# Designing a minibinder for a Methanosarcina TPR domain protein

The target is a TPR domain protein, a putative component of the TonB system, from Methanosarcina sp. Kolksee.

Target sequence: MGRYEEAIIAYDKAIETGPKYIHAWNNKGIALYCLGRYEEAIITYKKALEINPKYVPAWNRKGNAFNDLGRYEEALQAYEKALEIDPKYVYAWHNKGIALENLGRHEEASACYKRAEELKNK

Starting binder: DKEEFLELLLKANKKFAEMAKEALKKNAKSSGKSPKSISYQIKQLSEEFEEQIEENAQEIYERLQ

Predicted complex (target, then binder):
Amino acid sequence: MGRYEEAIIAYDKAIETGPKYIHAWNNKGIALYCLGRYEEAIITYKKALEINPKYVPAWNRKGNAFNDLGRYEEALQAYEKALEIDPKYVYAWHNKGIALENLGRHEEASACYKRAEELKNK
Amino acid sequence: DKEEFLELLLKANKKFAEMAKEALKKNAKSSGKSPKSISYQIKQLSEEFEEQIEENAQEIYERLQ
Repeated sequence: MGRYEEAIIAYDKAIETGPKYIHAWNNKGIALYCLGRYEEAIITYKKALEINPKYVPAWNRKGNAFNDLGRYEEALQAYEKALEIDPKYVYAWHNKGIALENLGRHEEASACYKRAEELKNK
Repeated sequence: DKEEFLELLLKANKKFAEMAKEALKKNAKSSGKSPKSISYQIKQLSEEFEEQIEENAQEIYERLQ
């Protein structure tokens, strides 16, 4: 059994004990993402967001999974939600830029990268 | 059971953070992502786990009250 599957099992046990423990859901999603199981990761991030719709890391991570699936518009929507909640979340600015580049929206992507660089220097 | 839950969670988080960083590097190699993009993702992961440790302590404390 691989190391990521062991992590999934551990987080599933944590979820059984504390089903509203948002970090177990989020971290299970990350493990699935690392395995390349992007659709399952998205479902798991949605569970974290059902617990707390303002959990910025899960919105950003959901965007990453969409982006790696080539579903760039959905990735953009997820990053925009993260930034609506926390406009200083540097990683979502950078990741939004990547999604915009993939959509051919290069000027908007450049603005996002600039915003990320401004936040990184703070 | 409470102690078992806390031990399981802490062990999973520590082991997982190390493995997730390795996976991001592997995925970058196979997908052709830039080193700067990977550095951002690793930094993001590190900050998320640091926040989780702080938030976990708060949530655990609240459950024990």

All structures and binding effects described here are computed, not measured.

## Contacts along both helices

The first design pairs F16L with L45V, and its predicted recognition of the target equals that of the incumbent, the best design so far. In the binder's first helix, Phe16 rests against target Ala7, Tyr11, Ile30 and Ala31. Leucine gives up Ala7 but reaches Tyr4 and Asn27, so it still fits this largely nonpolar patch. In the second helix, the shorter Val45 leaves target Ile30 and only grazes Arg61. The starting binder stays.

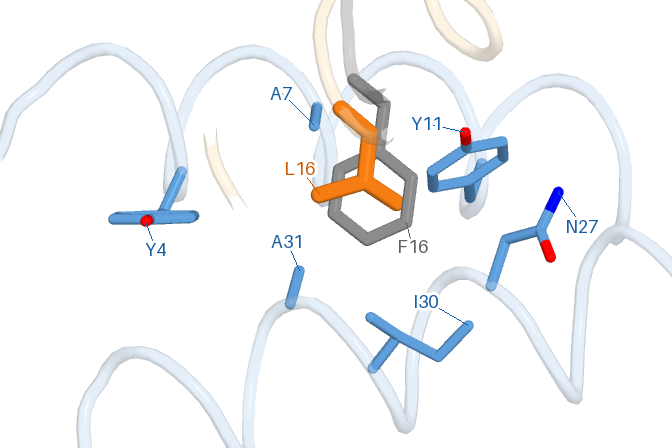
F16L beside Tyr4, Tyr11, Ile30 and Ala31, with the old side chain gray, the new one orange and target residues blue. Each close-up shows one of several predicted models, with close polar atoms joined by dashes; the text follows the consensus of the predictions, so the two can differ.

F5W with E55I is expected to leave binding about as it is. The larger ring at position 5 extends from target Ala14 to Thr17, Gly18 and Tyr21, while Ile55 loses glutamate's hydrogen bond to target His23. A gain may be offsetting a loss, and neither mutation is kept.

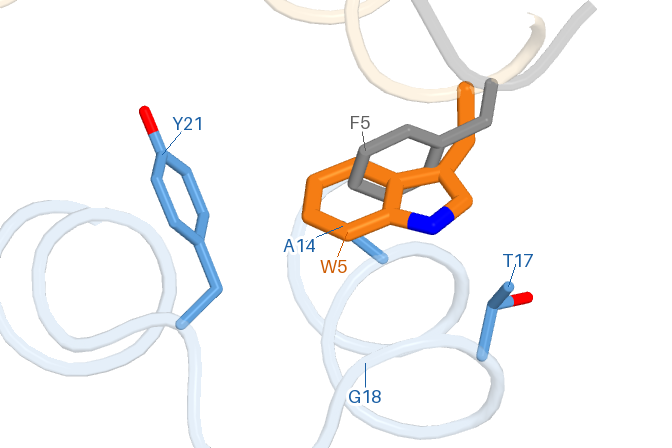
F5W with target Ala14, Thr17, Gly18 and Tyr21.

With N13M and K43Y, the modelled grip on the target loosens. Binder Asn13 hydrogen-bonds to target Tyr11, and Lys43 lies against target Tyr91. Methionine cannot replace that bond, but the variant has no reliable pose, so the cause remains open.

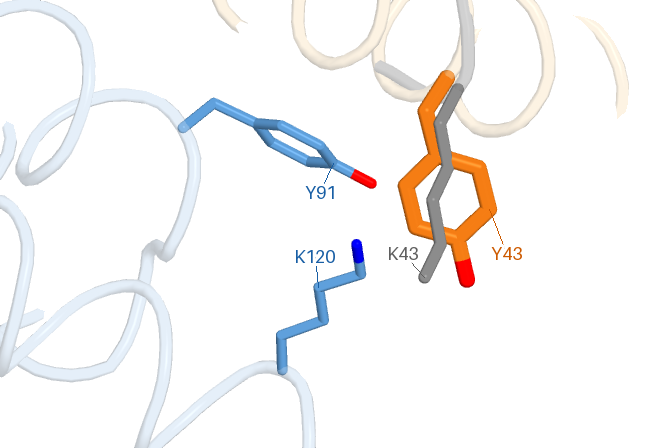
K43Y with target Tyr91 and Lys120.

In the E48Q variant, predicted recognition is poorer than in the incumbent. Glu48, on the second helix, touches target Pro57, forms a salt bridge with Arg61 and hydrogen-bonds to Tyr89. The variant cannot be placed with confidence. Since glutamine is nearly the same shape but neutral, the negative charge is probably what matters.

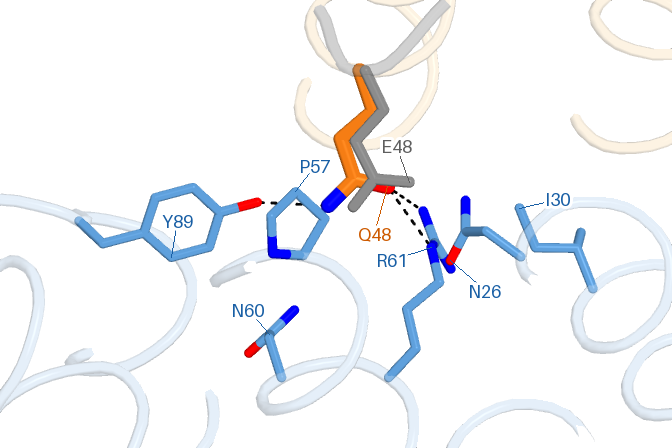
E48Q with target Pro57, Arg61, Tyr89 and their neighbours.

N56I is expected to improve binding, and becomes the incumbent. Late in the second helix, Asn56 hydrogen-bonds to and leans on Tyr21 in a target loop, whereas isoleucine only brushes it. The contacts do not explain the gain, though isoleucine may suit a helix better than asparagine does.

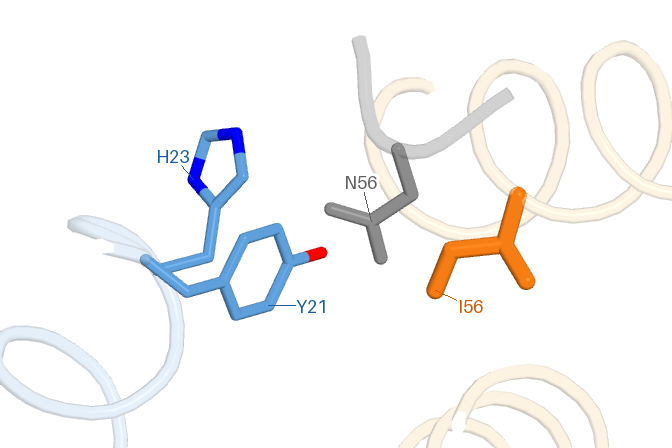
N56I with target Tyr21 and His23.

## Around target Tyr91 and His94

With N13I, Y40Q and Q44L together, the predicted grip loosens sharply. The incumbent's Asn13 bonds to target Tyr11, its Tyr40 covers Val90, Tyr91 and His94, and its Gln44 bonds to Asn60 and Tyr89. The mutations remove an aromatic ring and replace hydrogen-bonding amides with hydrocarbon. No trustworthy pose emerges, and the loss cannot be pinned on any one change.

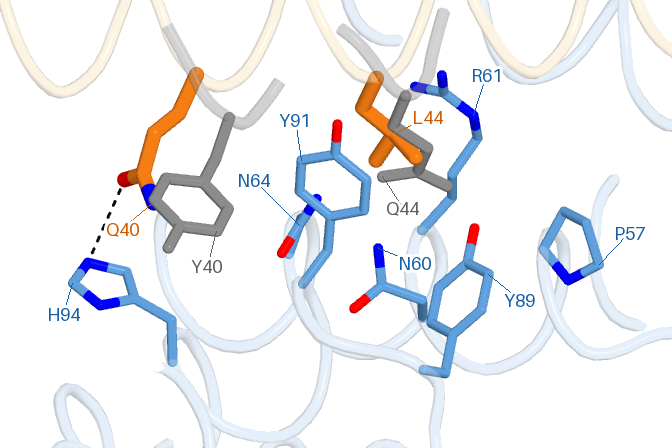
Q44L and Y40Q with target Asn60, Tyr89, Tyr91 and His94.

In the S37T variant, computed recognition improves over the incumbent. Ser37, early in the second helix, hardly reaches target His94 and Ile98. Threonine nestles against both and hydrogen-bonds to His94. Its extra methyl group probably fills a gap while the hydroxyl serves the histidine. The mutation is carried forward.

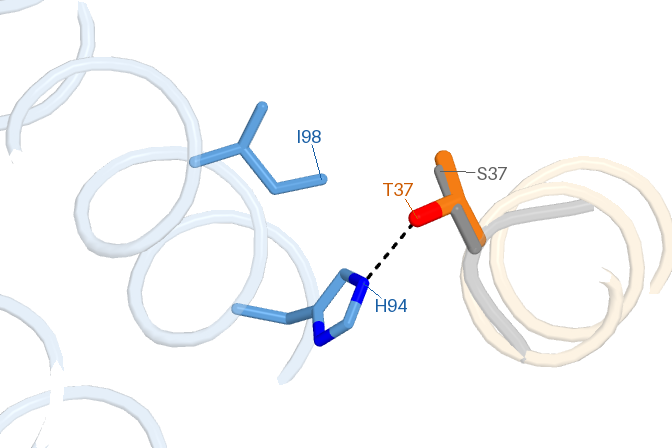
S37T with target His94 and Ile98.

## The first helix and its neighbours

A12L is expected to strengthen binding. Binder Ala12 only skims target Ala10 and Tyr11, while leucine is long enough to settle on both, likely burying more nonpolar surface. This design takes over as incumbent.

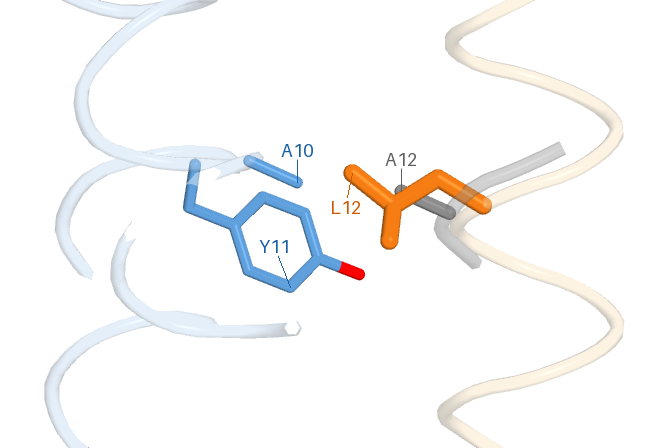
A12L with target Ala10 and Tyr11.

With A23R, the modelled grip neither tightens nor loosens appreciably. Binder Ala23 touches target Tyr4. Arginine keeps that contact, adds Cys34 and hydrogen-bonds to its backbone. The cost of ordering a long, flexible side chain may cancel the benefit, and the incumbent stands.

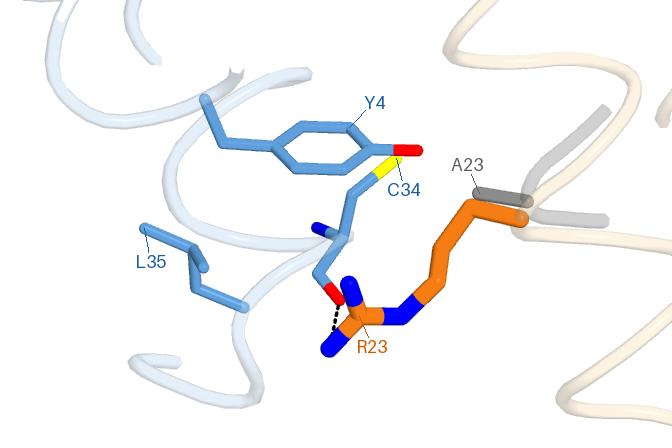
A23R with target Tyr4, Cys34 and Leu35.

In the variant with F5H and F16I, predicted recognition is poorer. His5 touches target Ala14 and Thr17 just as phenylalanine does, but is more polar. Ile16 holds Tyr4, Tyr11 and Ala31 while losing Ala7, Asn27 and Ile30. Elsewhere, binder Leu45 gains target Ile30 and binder Ala23 leaves Tyr4. Isoleucine, which branches near the backbone, may fill the patch less well than phenylalanine or leucine, although His5 could also be responsible.

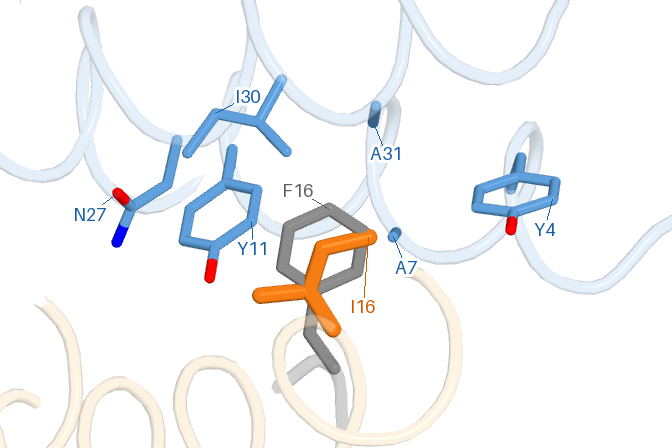
F16I with target Tyr4, Ala7, Tyr11, Asn27, Ile30 and Ala31.

F5R with F49W is expected to weaken binding greatly. Arg5 trades packing on target Ala14 and Thr17 for hydrogen bonds to the Ala14 backbone and to Thr17. On the second helix, Phe49 sits on target Asn27 and Ile30, but tryptophan finds no lasting contact and may be too bulky. Binder Phe16 also loses target Tyr4, while Ala23 gains Cys34. Lost nonpolar packing at either mutated site could explain the drop.

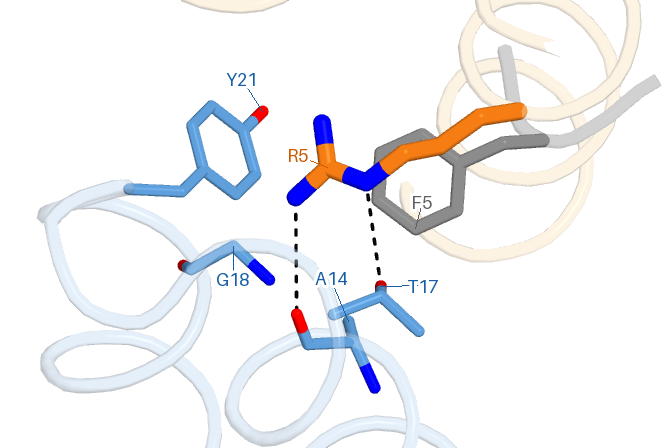
F5R with target Ala14, Thr17, Gly18 and Tyr21.

## The second helix and its partners

With K33R, K36Y and Q52M, the predicted grip becomes much looser. Arg33, in the binder's loop, preserves the salt bridge to target Asp68. Tyr36 loses lysine's salt bridge to Glu117 and most of its contact with His94. Met52 lies against target His23 and Asn27 but lacks glutamine's hydrogen bond to Asn27. The lost polar pairings are plausible causes, though they are not tested separately.

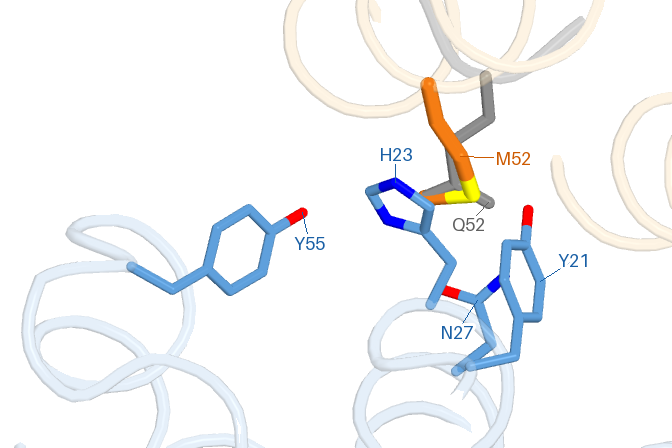
Q52M with target Tyr21, His23, Asn27 and Tyr55.

In the Y40H variant, computed recognition falls below the incumbent's. Binder Tyr40 spans target Val90, Tyr91, His94 and Lys120, while histidine reaches only Tyr91 and His94. The smaller ring appears to leave too much of this surface uncovered.

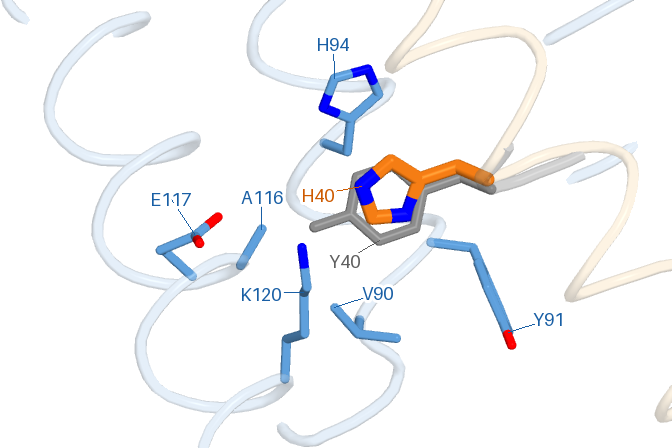
Y40H with target Val90, Tyr91, His94 and Lys120.

K36R is expected to leave binding essentially unchanged, and is not kept. Arg36 stays against target His94 but loses the salt bridge to Glu117, and binder Glu22 loses its bridge to target Arg3. Neither pairing seems essential, which cautions against blaming the Glu117 bridge alone for the drop in the K36Y-containing design.

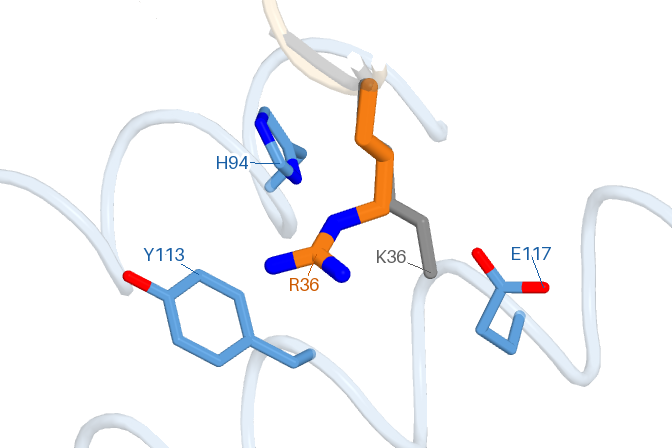
K36R with target His94, Tyr113 and Glu117.

With Q44N and A57E, the modelled grip tightens, and both mutations pass into the incumbent. Asn44 keeps glutamine's hydrogen bonds to target Asn60 and Tyr89 and its contact with Tyr91. Binder position 57 has no persistent target contact before or after. The shorter amide may be easier to hold in place, or Glu57 may help the helix, but the contacts do not settle it.

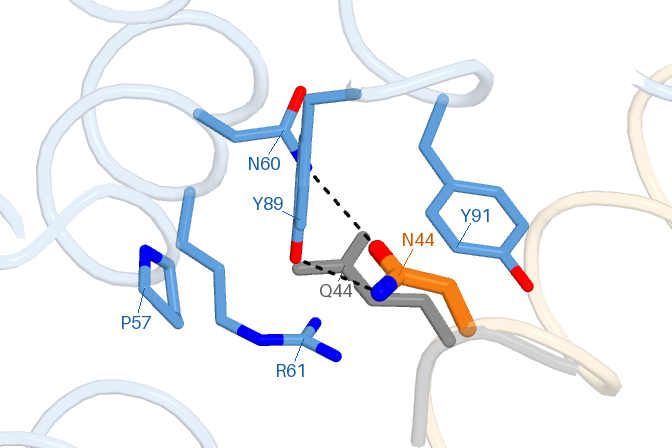
Q44N with target Asn60, Tyr89 and Tyr91.

## Across the interface

In the variant combining F16L, A23R and E47D, predicted recognition improves, and all three are kept. Leu16 exchanges target Ala7 for Asn27, and binder Leu12 now reaches Ala7. Arg23 leaves target Tyr4 to lie against Cys34 and bond to its backbone. Asp47 retains the hydrogen bond to target Tyr91 but no longer packs on it. Binder Tyr40 gains contact with target Ala116 and a bond to its backbone, while Lys33 loses its bridge to Asp68. F16L and A23R each appeared earlier in designs with no clear gain, so the benefit may come from E47D, the combination or the changed background.

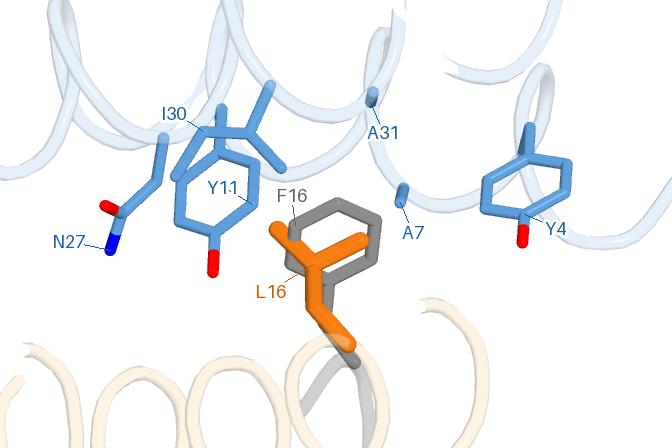
F16L with target Tyr4, Ala7, Tyr11, Asn27, Ile30 and Ala31.

## What this target wants

That design is the best overall, with a confidently modelled interface and far better predicted binding than the starting binder. It carries A12L, F16L, A23R, S37T, Q44N, E47D, N56I and A57E.

Final binder: DKEEFLELLLKLNKKLAEMAKERLKKNAKSSGKSPKTISYQIKNLSDEFEEQIEEIEQEIYERLQ

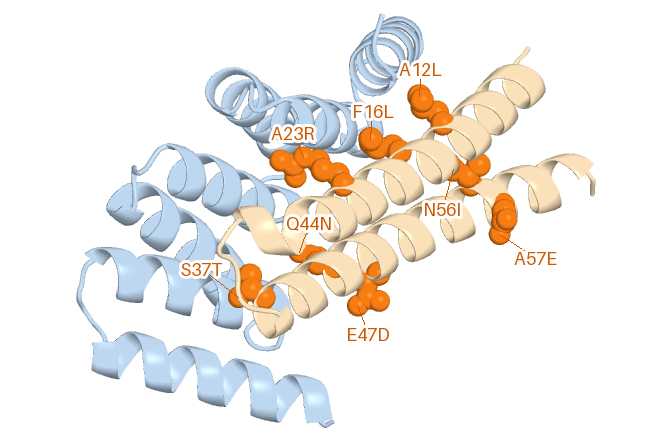
The whole final complex, with the target pale blue, the binder pale orange and side chains that differ from the start as orange spheres.

On the binder's first helix, the predictions favor nonpolar side chains: phenylalanine at 5 against target Ala14 and Thr17, leucine at 12 over Ala10 and Tyr11, and leucine or phenylalanine at 16 between Tyr4, Tyr11, Ile30 and Ala31. Binder Asn13 adds hydrogen bonds to target Tyr11 and Asn27.

On the second helix, single mutations support threonine at 37 for target His94 and Ile98, tyrosine at 40 across Val90, Tyr91 and His94, and a negative charge at 48 facing Arg61. They also support isoleucine at 56, for reasons less clear. The better designs keep an amide at 44 for target Asn60 and Tyr89, phenylalanine at 49 for Ile30, and glutamine at 52 for Asn27.

The predictions argue against neutralizing binder Glu48 or shrinking Tyr40. With less certainty, since these changes came in groups, they disfavor polar residues at 5, isoleucine at 16, tyrosine at 36 or 43, tryptophan at 49, and nonpolar replacements for the amides at 13, 44 and 52.